# Reshaping a nanobody against AMP nucleosidase

Our target is AMP nucleosidase from Ignavibacteria bacterium, possibly just one domain of it: MNKIITIFGSSFPKPGKDEYEFACNLGKKLGKSGFDICNGGFYGTMEASAKGAAEAGISTIGVTIDSFGLKANKFIQTEIKCKNLFERISKLIELGDGYIILKGGTGTLLEFSAVWELANKKMIKKKPLVAYKDYWNDLVKLIDQRMILEKRDKGIVFLSDNIEEIVSYLKFCLEK

Here is our starting nanobody, numbered sequentially rather than by an antibody scheme: EVQLVESGGGLVQAGGSLRLSCVASGILVSERTLAWYRQPPGNERDWVATIRQDITVYADSVKGRFTVSRDNAKNTLYLQMNSLEPEDTATYYCWDRPTNIWGQGTLVTVSS

A model of the two together, with the target as the first chain:
């Protein structure tokens, strides 16, 4: 069974724009490196990463929510429907062996915070957590400073903007 | 003030070896996520390798040929480059991820 990388990110980016193309290239590199992909199944970075995975010959698991009134993008081959937002987040985290947090708003922040707290409490022990460096750097620094003050683990989040580095890091952590 | 100074670059024939050094001040190499990048002539900087605690990861193009290590007593990061190819010709940079500070670079030229 291939390891699954759950990707969180904004539904806003459009094809041809930098954020969309980054997510597409990321999905492709992950697929070529032997990973399966899981995401929220809708648009923006979710569609982009699923598109890239399809180009690498792998399918993406989409974890969707019916109450949004949206259909999964055409690159999703396996869809898991959830009743509400927190069930969806829980399933996205449960399915992932590792996590990548791309740019996004409060929905992405909620997902990021959930994974980070579960890692802090060791409830998803030894699952790597990557966040897009240029966007999340200041938040991660702020929280890590507080974690040091509280004598808790710092450095749970690996910050990177480089696709090859991200994928190499995930392979190192998950193929041990 | 964080400073990174690379050295050890030079001219080497294909198949040869070279070790680059990055001497740090203002930080402890034992505590940082540090990386090597390279910039081939006329091209963008490419990621080469990252060291984070005991984790070392490498770009596919150099895996098996390059090794990153550090000497905490000398506060120095190393890049051992073996089986060098002309495509490895570049200016090599040391980078401190938390501060986003780069060294000035050291030129490596691999002749055929």
């Amino acid at each position: 069974m291939n390891k699954i990388i759950t990707i969180f990110g904004s539904s806003f980016p459009k094809p041809g724009k930098d954020e969309y193309e980054f997510a597409c290239n990321l999905g492709k590199k992950l697929g070529k490196s032997g990973f399966d992909i899981c995401n929220g199944g809708f648009y923006g970075t979710m569609e982009a990463s699923a598109k890239g995975a399809a180009e690498a010959g792998i399918s993406t698991i989409g974890v969707t929510i019916d109450s949004f009134g949206l259909k999964a993008n055409k690159f999703i081959q396996t869809e898991i429907k959830c009743k509400n937002l927190f069930e969806r987040i829980s399933k996205l985290i449960e399915l992932g062996d590792g996590y990548i947090i791309l740019k996004g708003g409060t929905g992405t922040l909620l997902e990021f915070s959930a994974v980070w707290e579960l890692a802090n409490k060791k409830m998803i022990k030894k699952k790597p957590l990557v966040a897009y460096k240029d966007y999340w750097n200041d938040l991660v620094k702020l929280i890590d400073q507080r974690m040091i003050l509280e004598k808790r683990d710092k450095g749970i989040v690996f910050l990177s903007d480089n696709i090859e580095e991200i994928v190499s890091y995930l392979k190192f952590c998950l193929e041990k | 003030e964080v400073q990174l100074v690379e050295s050890g670059g030079g001219l080497v024939q294909a198949g040869g070896s070279l070790r680059l050094s990055c001497v740090a001040s203002g930080i402890l190499v034992s505590e940082r996520t540090l990386a090597w990048y390279r910039q081939p002539p006329g091209n963008e900087r490419d990621w080469v390798a990252t060291i984070r605690q005991d984790i070392t990861v490498y770009a596919d193009s150099v895996k098996g040929r390059f090794t990153v290590s550090r000497d905490n007593a000398k506060n120095t990061l190393y890049l051992q480059m073996n089986s060098l190819e002309p495509e490895d010709t570049a200016t090599y940079y040391c980078w401190d991820r938390p501060t986003n500070i780069w060294g000035q670079g050291t030129l490596v030229t691999v002749s055929s």

Every structure and effect we discuss is predicted, and nothing rests on measured binding.

## 1. Pro98 to Phe

We begin in the nanobody's CDR3 with Pro98 to Phe, and the calculation disfavors it. The backbone still hydrogen-bonds to target Lys141, and the new ring lies against that lysine. Elsewhere, though, binder Arg52 loses its hydrogen bond to the backbone of target Val157. Added contact is no guarantee of progress.

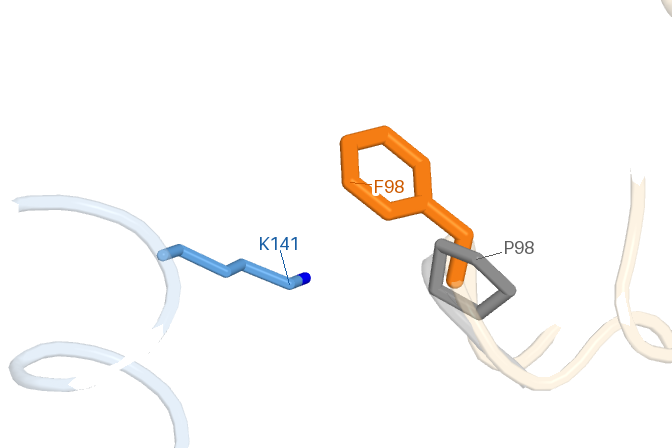
Pro98 to Phe beside target Lys141, with the old side chain gray, the new one orange and the target blue. Each close-up shows one of several predicted models, with close polar atoms joined by dashes; the description keeps to bonds found in a majority of the models.

## 2. Thr50 to Asn, Thr56 to Ser

In CDR2, we pair Thr50 to Asn with Thr56 to Ser. The modelled interface deteriorates sharply, and the nanobody cannot be placed reliably. The original Thr50 hydrogen-bonds to target Glu165, while Thr56 only grazes target Phe172. We might suspect position 50, but we cannot separate the two replacements.

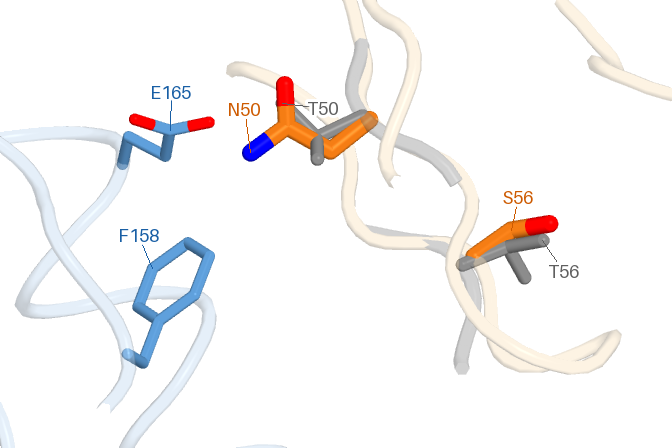
Thr50 to Asn and Thr56 to Ser, overlaid on the earlier pose, with target Phe158 and Glu165.

## 3. Arg97 to Leu

Arg97 to Leu, in CDR3, is expected to reduce affinity greatly. Consider what this arginine does on the target: it rests against Lys133 and Phe158, hydrogen-bonds to the Leu159 backbone and forms a salt bridge with Glu165. A leucine side chain can make neither polar interaction, which may be why no convincing arrangement emerges.

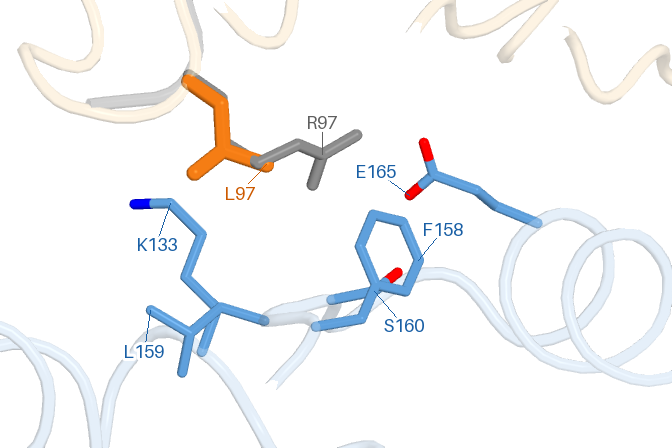
Arg97 to Leu, overlaid on the earlier pose, among target Lys133, Phe158, Leu159 and Glu165.

## 4. Arg52 to Leu, Asp54 to Gly

Now take Arg52 to Leu with Asp54 to Gly, both in CDR2. The pair is expected to hurt, and its placement is uncertain. Arg52 lies against target Phe158 and hydrogen-bonds to the target backbone at Gly155 and Val157, whereas Asp54 hardly reaches target Phe172. Losing those bonds could matter, as could a loop loosened by glycine.

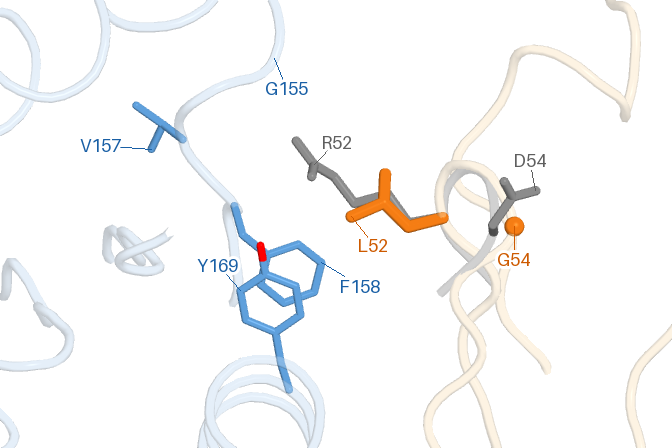
Arg52 to Leu and Asp54 to Gly, with target Gly155, Val157, Phe158 and Tyr169.

## 5. Thr99 to Asn

With Thr99 to Asn in CDR3, the modelled interface improves. Threonine has no lasting contact here, but asparagine hydrogen-bonds to target Lys141, plausibly because its amide oxygen reaches farther. This design replaces the start as the running best.

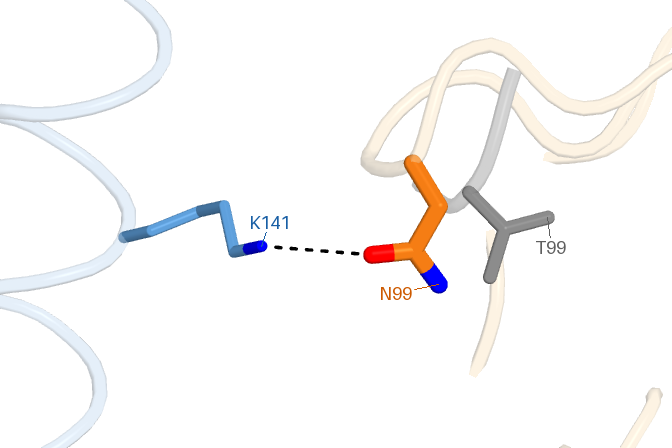
Thr99 to Asn beside target Lys141.

## 6. Trp95 to Asn, Arg97 to Phe

Trp95 to Asn with Arg97 to Phe is strongly disfavored by the calculation, which settles on no trustworthy pose. Both original CDR3 residues lean on target Lys133, and in the running best Arg97 also bonds to it through its own backbone. Giving up tryptophan's broad face together with arginine's polar tip probably removes too much support.

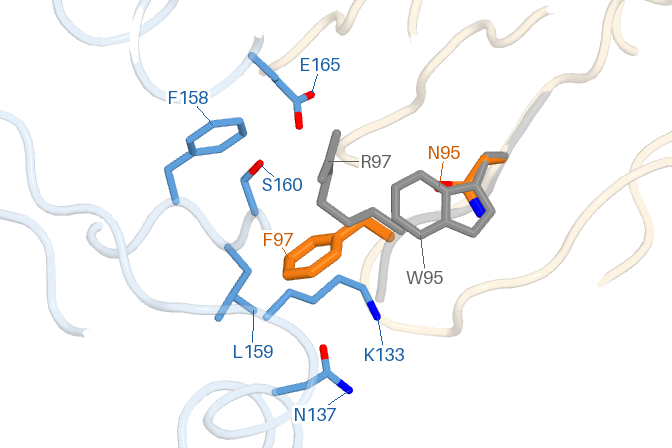
Trp95 to Asn and Arg97 to Phe, overlaid on the earlier pose, near target Lys133, Asn137, Phe158 and Glu165.

## 7. Arg52 to Leu, Val57 to Phe

Arg52 to Leu returns, this time with Val57 to Phe in CDR2, and predicted affinity is about unchanged. Leu52 keeps contact with target Phe158 but gives up the hydrogen bonds. Phe57 retains target Ser168 and trades target Phe172 for Phe158, Glu165 and Tyr169, while binder Ile55 loses that tyrosine. Gains and losses may cancel, and we keep neither replacement.

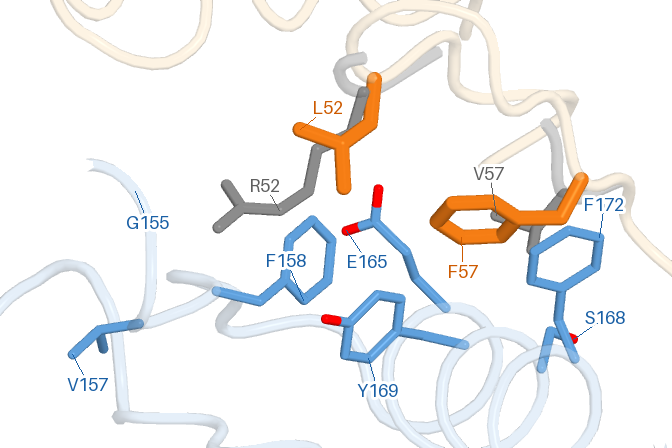
Arg52 to Leu and Val57 to Phe, with target Phe158, Glu165, Ser168, Tyr169 and Phe172.

## 8. Thr56 to Trp

Thr56 to Trp is expected to hurt. Despite its size, tryptophan only brushes target Phe172, just as threonine does. The contacts don't explain the decline.

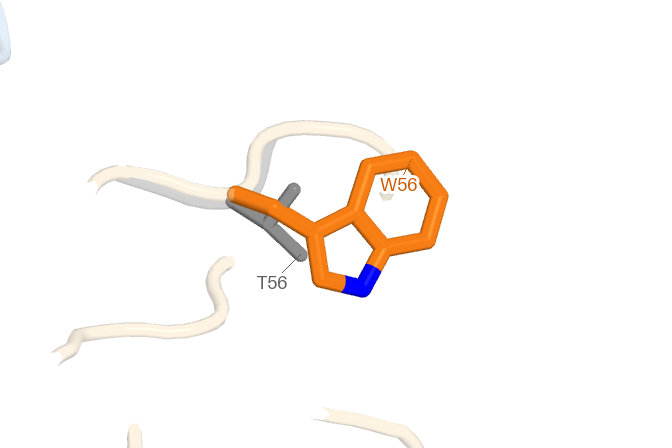
Thr56 to Trp, with no target residue close enough to draw.

## 9. Val57 to Ala, Arg97 to Lys

When we combine Val57 to Ala with Arg97 to Lys, the modelled interface deteriorates severely, leaving no dependable pose. Alanine offers less surface where valine meets target Ser168 and Phe172. Lysine keeps the charge but lacks arginine's flat, branched array of hydrogen-bond donors. Either change could be responsible.

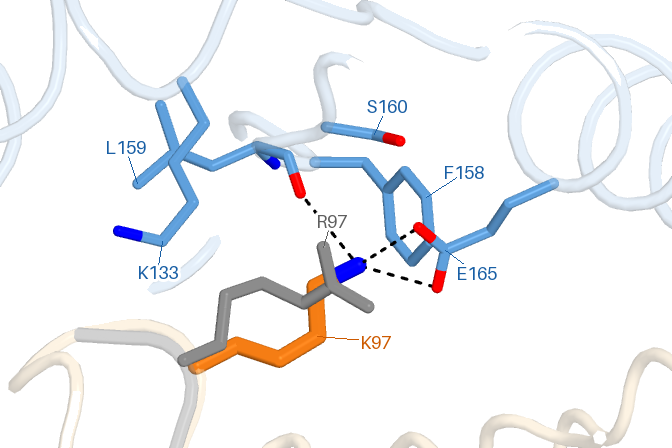
Arg97 to Lys among target Lys133, Phe158, Leu159 and Glu165.

## 10. Thr50 to Gln, Asn100 to Asp

Next come Thr50 to Gln and, in CDR3, Asn100 to Asp. The calculation heavily disfavors them and cannot position the binder with confidence. In the running best, Thr50 touches target Phe158 and bonds to Glu165, while Asn100 skims target Lys133. Glutamine may be too long for threonine's place, though again we have two changes at once.

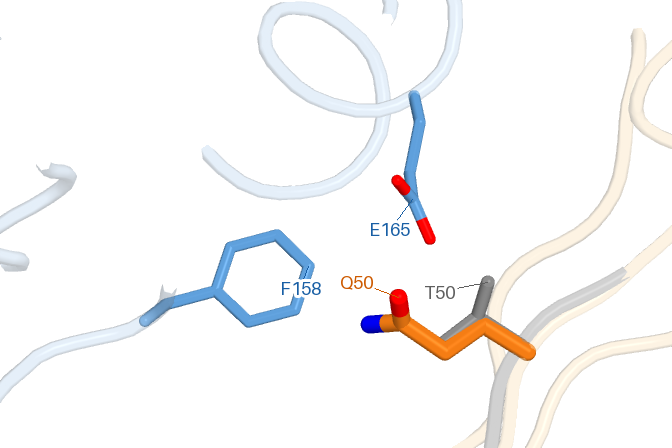
Thr50 to Gln, overlaid on the earlier pose, with target Phe158 and Glu165.

## 11. Arg97 to Gln

Arg97 to Gln is expected to reduce affinity. On the target, glutamine still touches Lys133 and bonds to the Leu159 backbone. It loses the Glu165 salt bridge, the packing against Phe158 and Leu159, and its own backbone's bond to Lys133. A neutral amide seems to do only part of arginine's job.

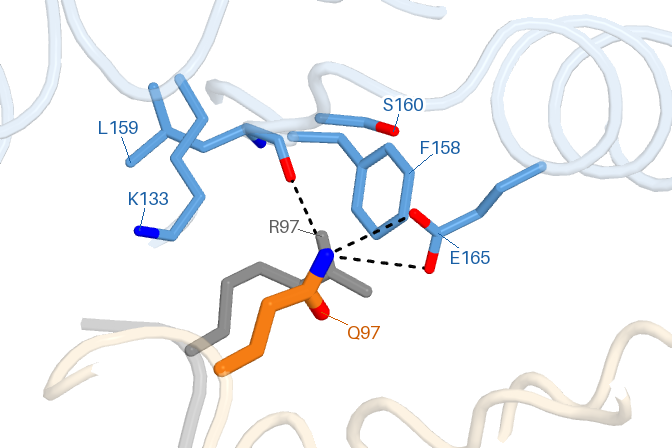
Arg97 to Gln among target Lys133, Phe158, Leu159 and Glu165.

## 12. Val57 to Ile

Val57 to Ile is favored by the calculation. One carbon larger, isoleucine keeps target Ser168 and Phe172 and also reaches Tyr169. Binder Ile55 loses that tyrosine, and binder Arg52 its bond to target Val157, but the fuller hydrophobic fit apparently outweighs both. Ile57 joins Asn99 in the running best.

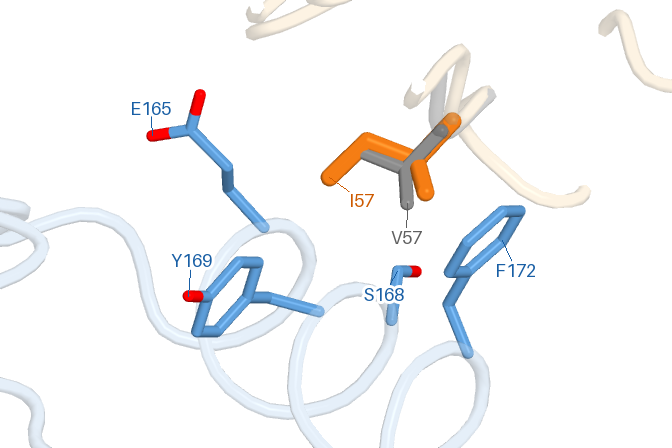
Val57 to Ile with target Glu165, Ser168, Tyr169 and Phe172.

## 13. Asn99 to Asp

Asn99 to Asp leaves the modelled interface about as good as before. The hydrogen bond to target Lys141 becomes a salt bridge, while binder Arg97 loses contact with target Phe158. Perhaps the charge pair only repays the cost of shedding water. We stay with asparagine.

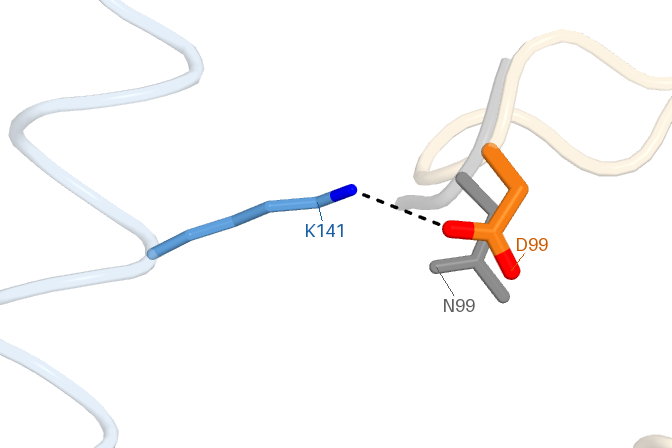
Asn99 to Asp beside target Lys141.

## 14. Arg97 to Gln, alongside Ile57

We revisit Arg97 to Gln, and it is expected to make little difference. The salt bridge to target Glu165 and the contact with Phe158 disappear, while the bond to target Leu159 remains. This time the binder's backbone bond to target Lys133 survives too, which may cushion the loss. The running best keeps arginine.

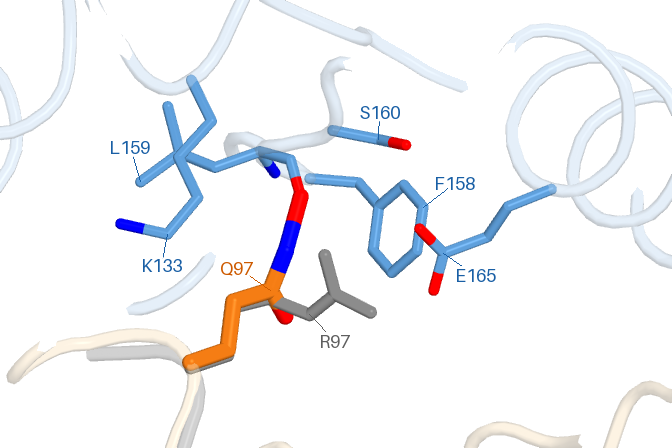
Arg97 to Gln with target Lys133, Phe158, Leu159 and Glu165.

## 15. Ile55 to Phe, Pro98 to Ser

Ile55 to Phe in CDR2, together with Pro98 to Ser, is expected to enhance affinity. Where isoleucine meets only target Phe172, phenylalanine also meets Phe158 and Tyr169, a ring among rings, although binder Arg52 comes away from Phe158. Pro98 by now scarcely touches target Asn137 and Lys141, and Ser98 restores the backbone hydrogen bond to that lysine. We cannot credit either replacement alone, and both enter the running best.

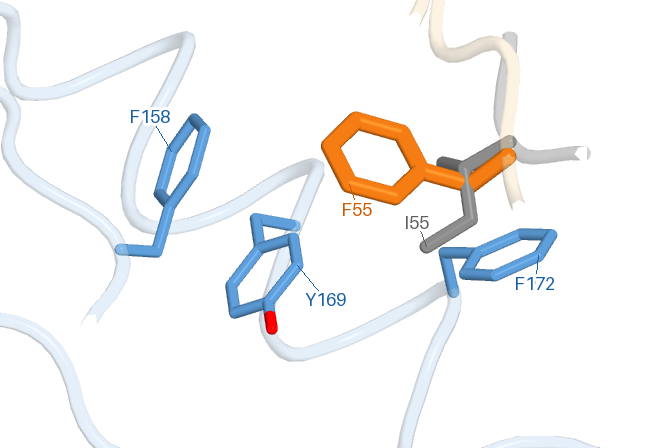
Ile55 to Phe among target Phe158, Tyr169 and Phe172.

## 16. Arg97 to Gln, alongside Phe55 and Ser98

On this background we try Arg97 to Gln again, and the modelled interface deteriorates. Glutamine touches target Leu159 and bonds to its backbone, but loses target Lys133, Phe158 and Glu165. Notice that both disfavored glutamine designs lack the backbone bond to Lys133, suggesting that tolerance depends on how the loop sits.

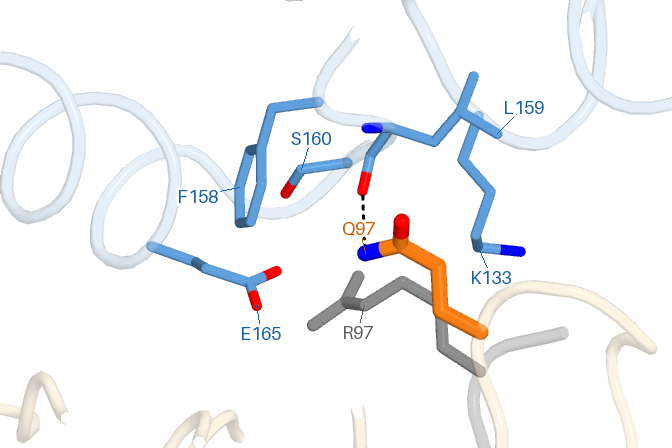
Arg97 to Gln near target Lys133, Phe158, Leu159 and Glu165.

## 17. Asp54 to Tyr

Asp54 to Tyr is expected to hurt badly. Aspartate only grazes target Phe172, tyrosine finds no stable partner, and binder Arg97 slips off target Phe158. These modest changes don't account for so large a decline.

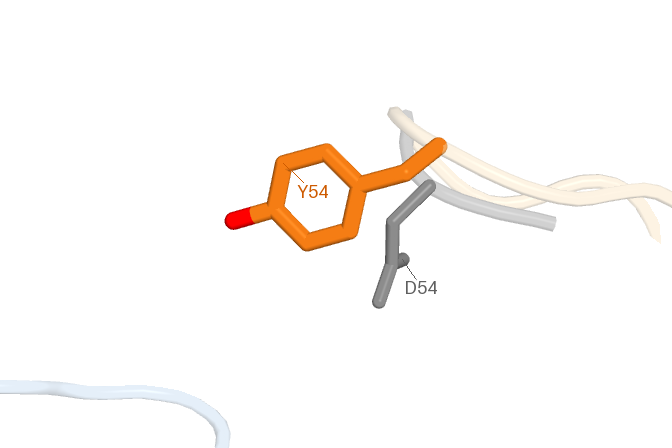
Asp54 to Tyr, with no target residue near enough to draw.

## What the predictions favor

Our overall best is design 15, carrying Ile55 to Phe, Val57 to Ile, Pro98 to Ser and Thr99 to Asn. The calculation strongly favors it over the start and models its interface with confidence.

Here is its sequence: EVQLVESGGGLVQAGGSLRLSCVASGILVSERTLAWYRQPPGNERDWVATIRQDFTIYADSVKGRFTVSRDNAKNTLYLQMNSLEPEDTATYYCWDRSNNIWGQGTLVTVSS

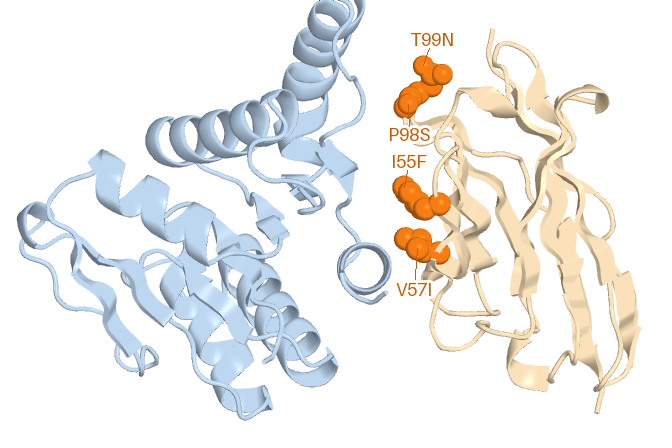
The final complex, with the target pale blue, the binder pale orange and the changed side chains as orange spheres.

So what does this target want? The predictions favor hydrophobic CDR2 side chains against target Phe158, Tyr169 and Phe172: isoleucine at binder position 57 and an aromatic ring at 55, the latter tested only with Ser98. In CDR3, they favor arginine at 97, linking target Lys133, Phe158, Leu159 and Glu165. Small polar residues suit 98 and 99, near target Lys141, although the Asn99 hydrogen bond is not among the final model's contacts.

Around this core, binder Trp47 and Thr50 hydrogen-bond to target Glu165, binder Trp95 rests on target Lys133, and the backbone of binder Asp60 bonds to target Glu164 despite their like charges. None is changed alone, so we can only infer their importance.

Finally, the predictions argue against hydrophobic replacements at 97, against longer amides at 50 in the pairs tried, and against bulky rings at 54, 56 or 98. Extra bulk appears to pay where it meets the target's aromatic patch and leaves the polar anchors at 50 and 97 intact.